Substitutions in a nanobody against proteasome assembly chaperone 3

The target is proteasome assembly chaperone 3 from the Asgard group.

Target sequence: MDAKNINDFDVETKTGSLRVRVMYLENGLIILLSDSSEFRLGNTAVSIPEGRGRNEPASTTLFSKAMDSTLARTLAERISSWTEKSCILVVSVKDFDRASTMGVMRALKQHLQQE

Starting nanobody, numbered sequentially along its chain: QVQLVESGGGLVQAGGSLRLSCAVSGRIPSNYAAGWFRQAPGKEREFVATINVDPVIKLYADSVKGRFTISRDTAKNMVFLQMNSLKIEDTALYYCAVGYVKLGPREPEPSDYDYWGQGTQVTVSS

Predicted complex (target, then binder):
Amino acid sequence: MDAKNINDFDVETKTGSLRVRVMYLENGLIILLSDSSEFRLGNTAVSIPEGRGRNEPASTTLFSKAMDSTLARTLAERISSWTEKSCILVVSVKDFDRASTMGVMRALKQHLQQE
Amino acid sequence: QVQLVESGGGLVQAGGSLRLSCAVSGRIPSNYAAGWFRQAPGKEREFVATINVDPVIKLYADSVKGRFTISRDTAKNMVFLQMNSLKIEDTALYYCAVGYVKLGPREPEPSDYDYWGQGTQVTVSS
């Protein structure tokens, strides 16, 4: 069976289940994280992979809050580094903390490094 | 040596609920996923749900999203499938399986699982 362009899965964290949607576009990825039954706009990080004279990914944020912004940027940069693709990461998770970020990061690495 | 025994199947009216259980005995790697597949007469086994460990990741077939919930009790070595809002098309023999399954864009297939139960019948009537 061929790979799907939109892939949903749930990640269990200490504070509950996080819903993940990975959307494959021709030129990049959109990844949505939600702690509720619906996906919503939220803290958004945009990243591009290293290359074109850069040795590290570059990123920026929209609709940022202090700590949430740092974790979202870090996660988006990792995703871009793993996939060599630009990434839009939308985080609609109340109290998105380092533990939840680590859990999601491991799940996304598993998913994105298939094939 | 490794045995999986499903239970909880039966006859239920459309719109009803059932909870399937799978008892896992014997030794399996701690990083094995557990999943449910189903097979209707004349059809191939199809994926229903899987639950991985570390991180705990749940994946559902599109046809059951929002209606079915997979869960695991690692202390009791049990896997569960809560089935709500059952439809006639959910009628099938439901199999529990365990194996080393990588989460990815491709849906899990039967060949990803190493050990299988005998199945429990679920029949949904109108």

All structures and binding outcomes here are computed predictions rather than measurements.

1. Does D54->F/G104->L favour predicted binding relative to the starting nanobody, our template? Binder D54 forms a salt bridge with target R106, while binder G104 grazes target N7, H111 and Q114. Result: It strongly disfavours predicted binding, and no reliable pose emerges. Phenylalanine cannot keep the salt bridge and leucine may crowd the glycine's site, so either could be responsible.

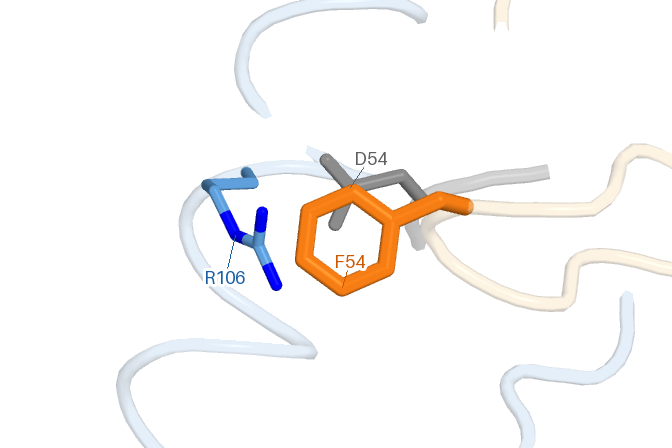
D54->F beside target R106, with the old side chain gray, the new one orange and the target blue. The close-ups each come from a single predicted structure, whose polar contacts are dashed; the description keeps to bonds found in a majority of the models.

2. Which is predicted to bind more strongly, L59->F/E109->W or the template? Binder L59 lightly touches target D8 and F9, and binder E109 hydrogen-bonds to the backbone of target M1. Result: The template is predicted to be far stronger. The variant has no dependable placement, perhaps because tryptophan removes a polar contact or because the larger rings fit poorly.

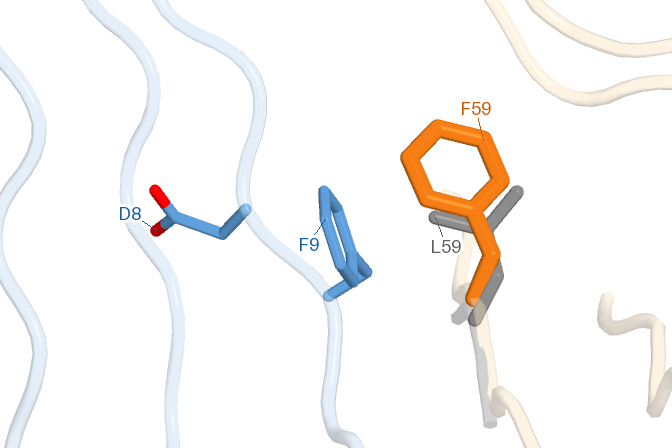
L59->F with target D8 and F9.

3. Is N52->Q/P55->G expected to bind worse than the template? Binder N52 brushes target Q110, and binder P55 rests against target R106 and A107. Result: Yes, it is expected to bind far worse, with no trustworthy pose. Glycine may loosen CDR2 while giving up contact with the target helix, though the longer glutamine could also contribute.

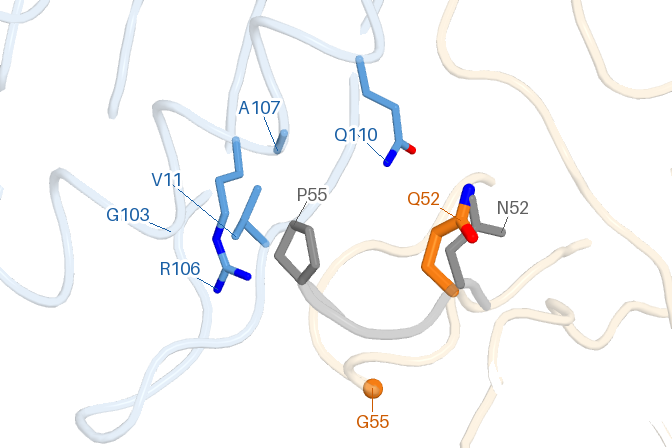
N52->Q/P55->G with target V11, G103, R106, A107 and Q110.

4. Does D54->A/G104->P help or hinder modelled binding? Binder D54 pairs with target R106, and binder G104 lies near target H111 and Q114. Result: It greatly hinders modelled binding, leaving the placement uncertain. Alanine removes the charge, and proline may forbid a backbone shape that glycine allows.

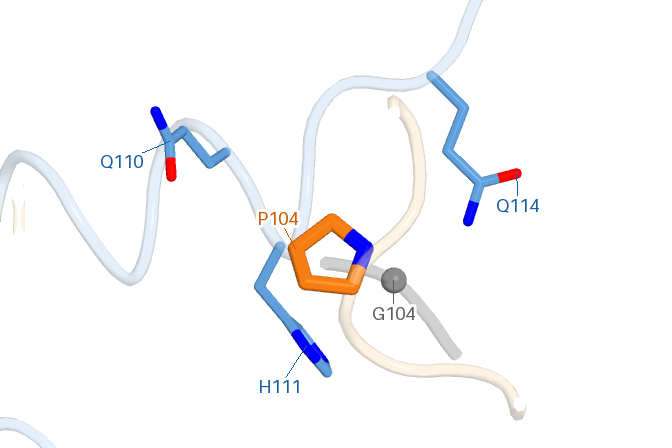
G104->P with target Q110, H111 and Q114.

5. How does L103->D/P105->K rank against the template? Binder L103 leans on target H111 and makes a backbone hydrogen bond to target Q114; binder P105 sits against target A3 and Y24. Result: The template's predicted binding is much stronger. No convincing complex forms, possibly because charged groups disturb the packing of these nonpolar CDR3 residues.

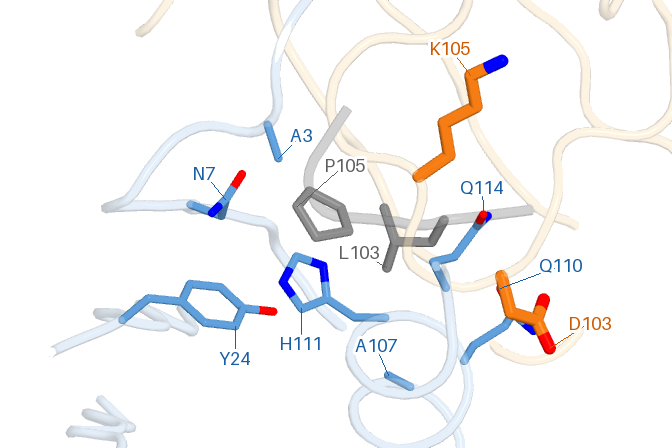
L103->D/P105->K with target A3, Y24, H111 and Q114.

6. Would I57->Y/R106->K be expected to weaken binding? Binder I57 nestles against target F9 and A107, and binder R106 contacts target M1. Result: Yes, predicted binding is far weaker, and the new contacts cannot be read reliably. Tyrosine may be too large where the target's strand and helix meet, but its effect cannot be separated from the lysine's.

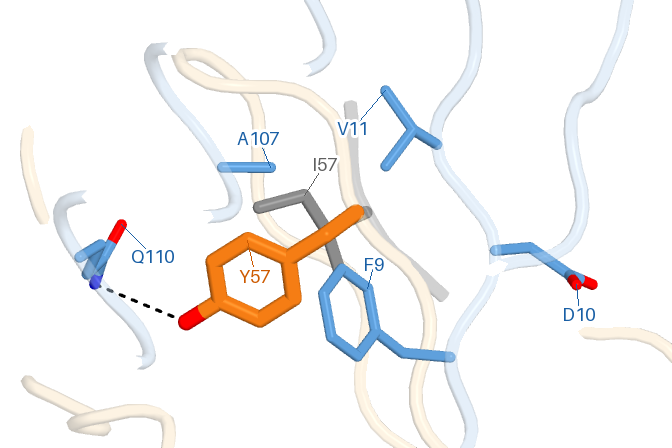
I57->Y with target F9, V11 and A107.

7. Is P55->R/P105->A predicted to favour binding? Binder P55 touches target R106 and A107, and binder P105 touches target A3 and Y24. Result: It is computed to be highly unfavourable, without a settled pose. The new arginine may repel target R106, and losing the prolines could make both loops more flexible.

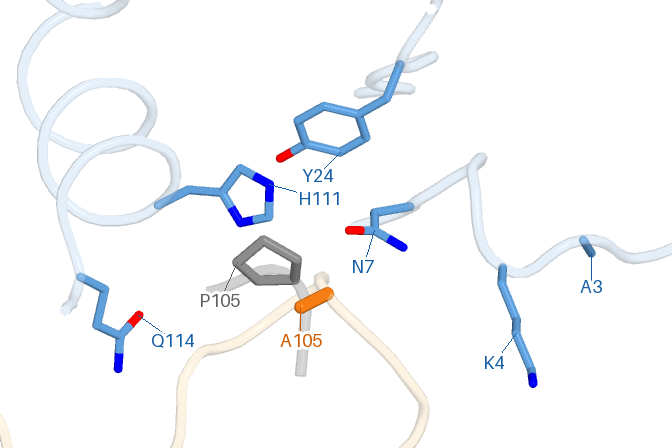
P105->A with target A3, K4, N7 and Y24.

8. Which has the stronger computed binding, I57->K/P105->V or the template? Binder I57 meets target F9 and A107, while binder P105 meets target A3 and Y24. Result: The template leads by a wide predicted margin. The variant cannot be placed with confidence; putting lysine's charge on a hydrophobic patch is a plausible cause, although valine may share the blame.

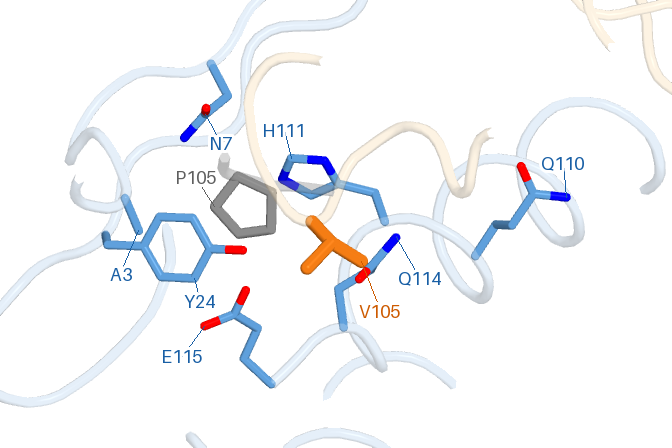
P105->V with target A3, N7, Y24 and E115.

9. Is D54->E/P105->Q expected to bind less well? Binder D54 bridges to target R106, and binder P105 lies against target A3 and Y24. Result: Yes, far less well in the prediction, which finds no clear pose. Keeping the negative charge is not enough in this pair: glutamate may reach too far, or glutamine may suit CDR3 poorly.

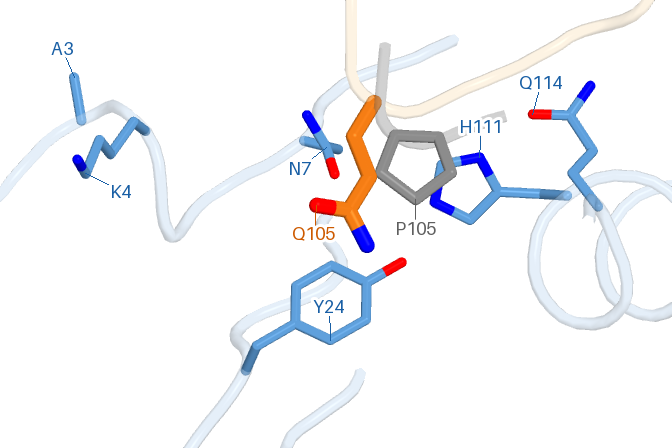
P105->Q with target A3, K4, N7 and Y24.

10. Does V56->I/G104->Y favour or disfavour modelled binding? Binder V56 touches target E12 and pairs with it backbone to backbone; binder G104 skims target N7, H111 and Q114. Result: It sharply disfavours predicted binding, and the pose is unresolved. Isoleucine could keep the backbone bond, so the bulky tyrosine seems the likelier cause.

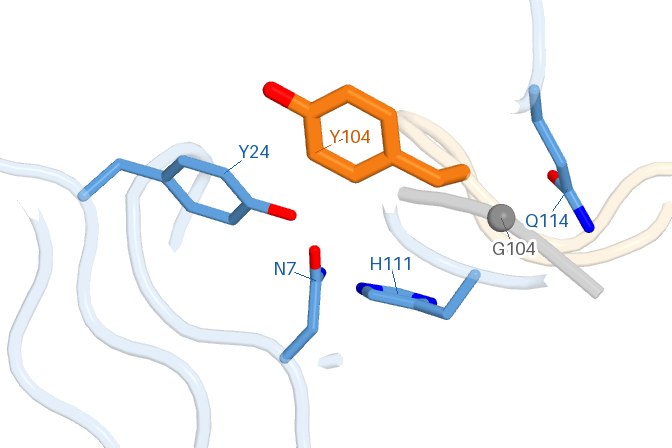
G104->Y with target N7, Y24, H111 and Q114.

11. Where does I57->T/G104->A stand against the template? Binder I57 covers target F9 and A107, and binder G104 just reaches target N7, H111 and Q114. Result: It stands far below in modelled binding, with no credible placement. Threonine offers less hydrophobic surface, and even an added methyl group at binder position 104 might strain the loop.

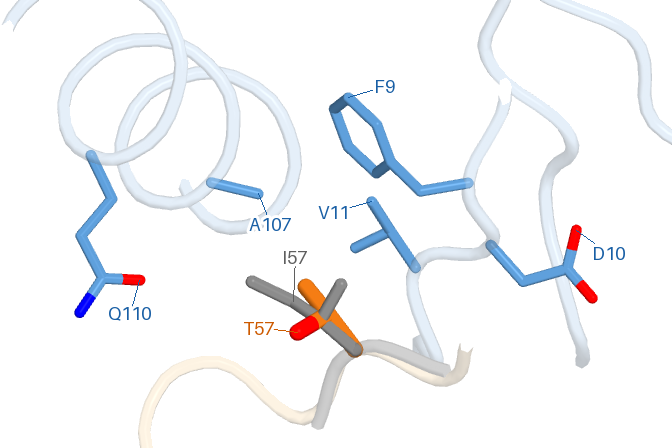
I57->T with target F9, V11 and A107.

12. Is L103->G/G104->S expected to bind worse? Binder L103 contacts target H111 and Q114, both of which binder G104 grazes. Result: Yes, it is predicted to be much worse, and its contacts are uncertain. Losing leucine's packing could explain this, as could losing glycine's backbone freedom at binder position 104.

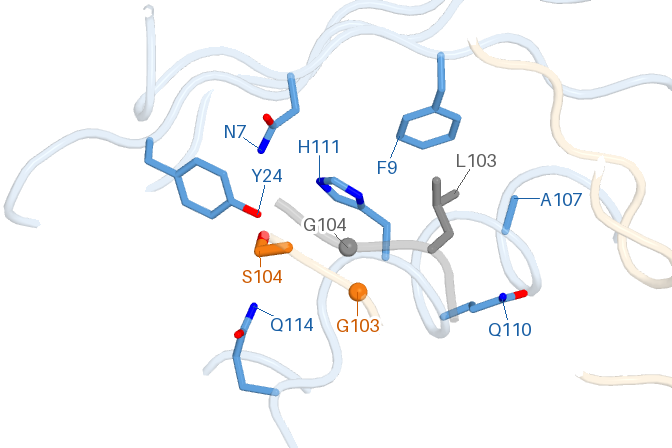
L103->G/G104->S with target N7, Q110, H111 and Q114.

13. What does N31->T/P105->K do to predicted binding? Binder N31, in CDR1, has no lasting target contact, while binder P105 rests on target A3 and Y24. Result: It heavily disfavours computed binding and yields no reliable pose. Lysine also appears at this position in round 5, which casts suspicion on it, though an indirect effect from CDR1 remains possible.

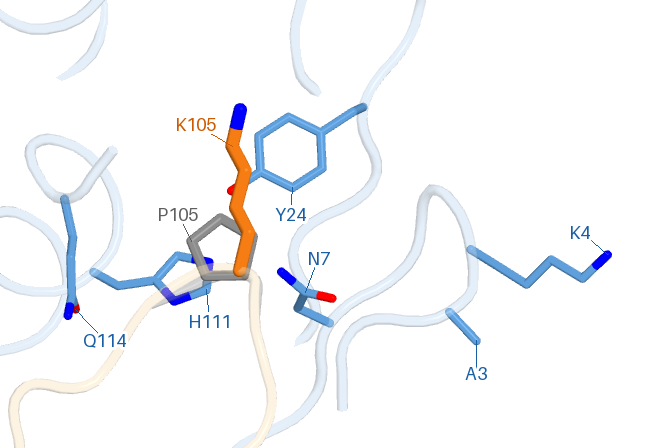
P105->K with target A3, K4, N7 and Y24.

14. Which is predicted to bind more strongly, P29->S/P105->R or the template? Binder P29 makes no consistent target contact, and binder P105 touches target A3 and Y24. Result: The variant appears stronger in the prediction and replaces the starting nanobody as the template. Binder R105 keeps the packing against target A3 and Y24 and adds target E115. It hydrogen-bonds to target N5 and the K4 backbone, while its own backbone bonds to target K4 and N7. Arginine's broad guanidinium group may support a network that lysine cannot, so charge alone seems insufficient. Binder S29 gains no stable contact, but neither substitution is tested alone.

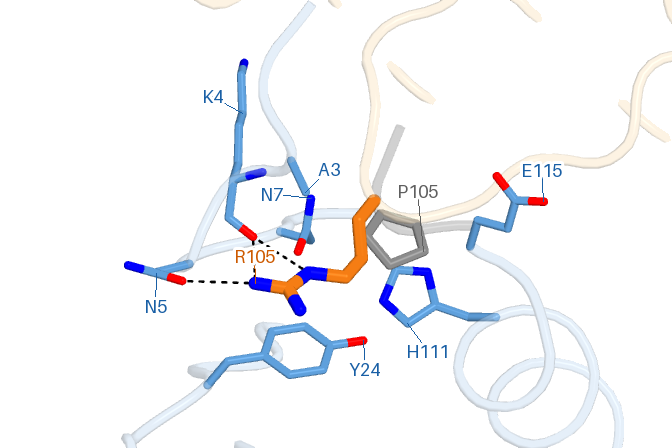
P105->R with target A3, K4, N5, N7, Y24 and E115.

15. Is L59->Y/Y100->D predicted to bind worse than the new template? Binder L59 only brushes target D8, and binder Y100 has no persistent target contact. Result: No, it is expected to bind better, and both substitutions carry forward. Binder Y59 lies against target D8 and hydrogen-bonds to target K4. Elsewhere, binder R106 trades its salt bridge with target E115 for a hydrogen bond to that residue's backbone. Tyrosine's hydroxyl may supply what phenylalanine lacks in round 2, although the accompanying substitutions differ. The contacts reveal no role for binder D100.

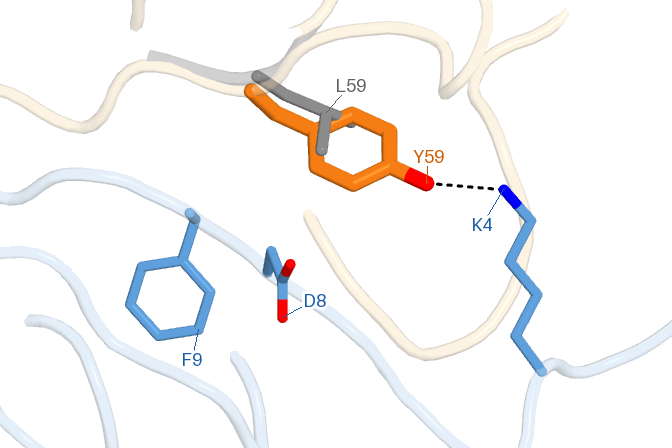
L59->Y with target K4, D8 and F9.

16. Does R105->T/E107->D favour modelled binding? Binder R105 engages target A3, K4, N5, N7 and Y24, and binder E107 forms a salt bridge with target K4. Result: It strongly disfavours predicted binding, so the template stays. Binder T105 only grazes target Q114, and binder D107 holds no regular contact. Binder Y59 switches its hydrogen bond from target K4 to H111, and binder L103 now meets target Q110. Binder R106 loses its bond to target M1 and its packing against target A3. The shorter side chains probably release the target's N-terminal segment, letting the nanobody shift.

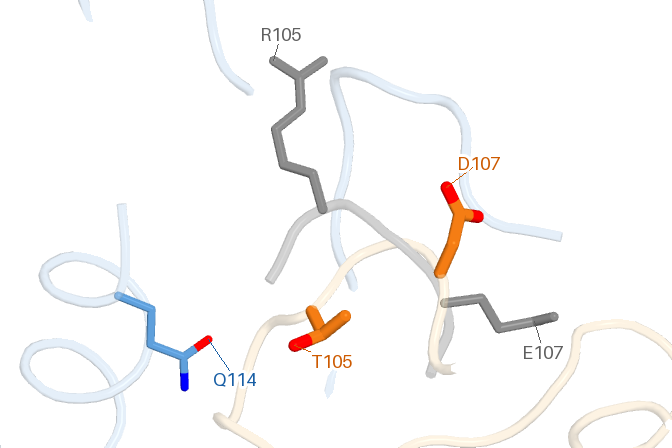
R105->T/E107->D with target Q114.

The best design is the template from round 15, carrying P29->S/L59->Y/Y100->D/P105->R. It is predicted to bind far better than the start, with moderate confidence in its interface.

Final sequence: QVQLVESGGGLVQAGGSLRLSCAVSGRISSNYAAGWFRQAPGKEREFVATINVDPVIKYYADSVKGRFTISRDTAKNMVFLQMNSLKIEDTALYYCAVGDVKLGRREPEPSDYDYWGQGTQVTVSS

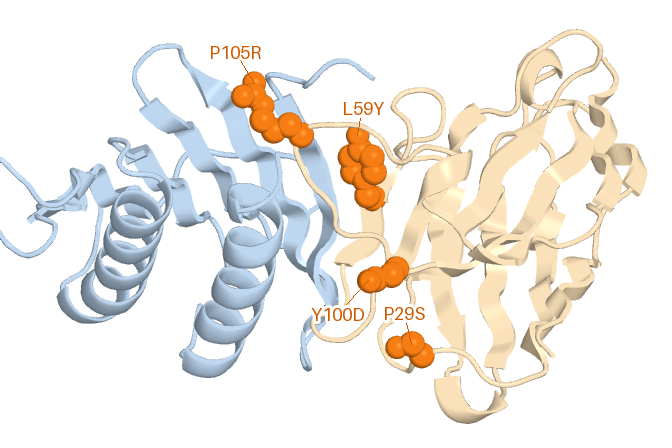
The final complex, with the target pale blue, the binder pale orange and side chains that differ from the start as orange spheres.

What does this target want from a binder? The predictions favour a CDR2 that pairs with the target's strand, joining the backbones of binder V56 and K58 to target E12 and D10. They favour compact nonpolar residues beside it, with binder I57 against target F9 and A107 and binder P55 against the helix. Complementary charges surround this patch: binder D54, K58, D62, K65 and E107 meet target R106, E12, K4, D8 and K4, respectively.

Both predicted gains come with added hydrogen bonds to the target's N-terminal segment, from arginine at binder position 105 and tyrosine at 59. Binder R106 and E109 hold target M1 at the tip of that segment.

Because substitutions always come in pairs, advice on single positions is an inference. With that caution, the predictions argue against replacing binder D54, P55, L103 or G104, putting a bulky, polar or charged residue at 57, using lysine in place of arginine at 105, or shortening the side chains at 105 and 107 together.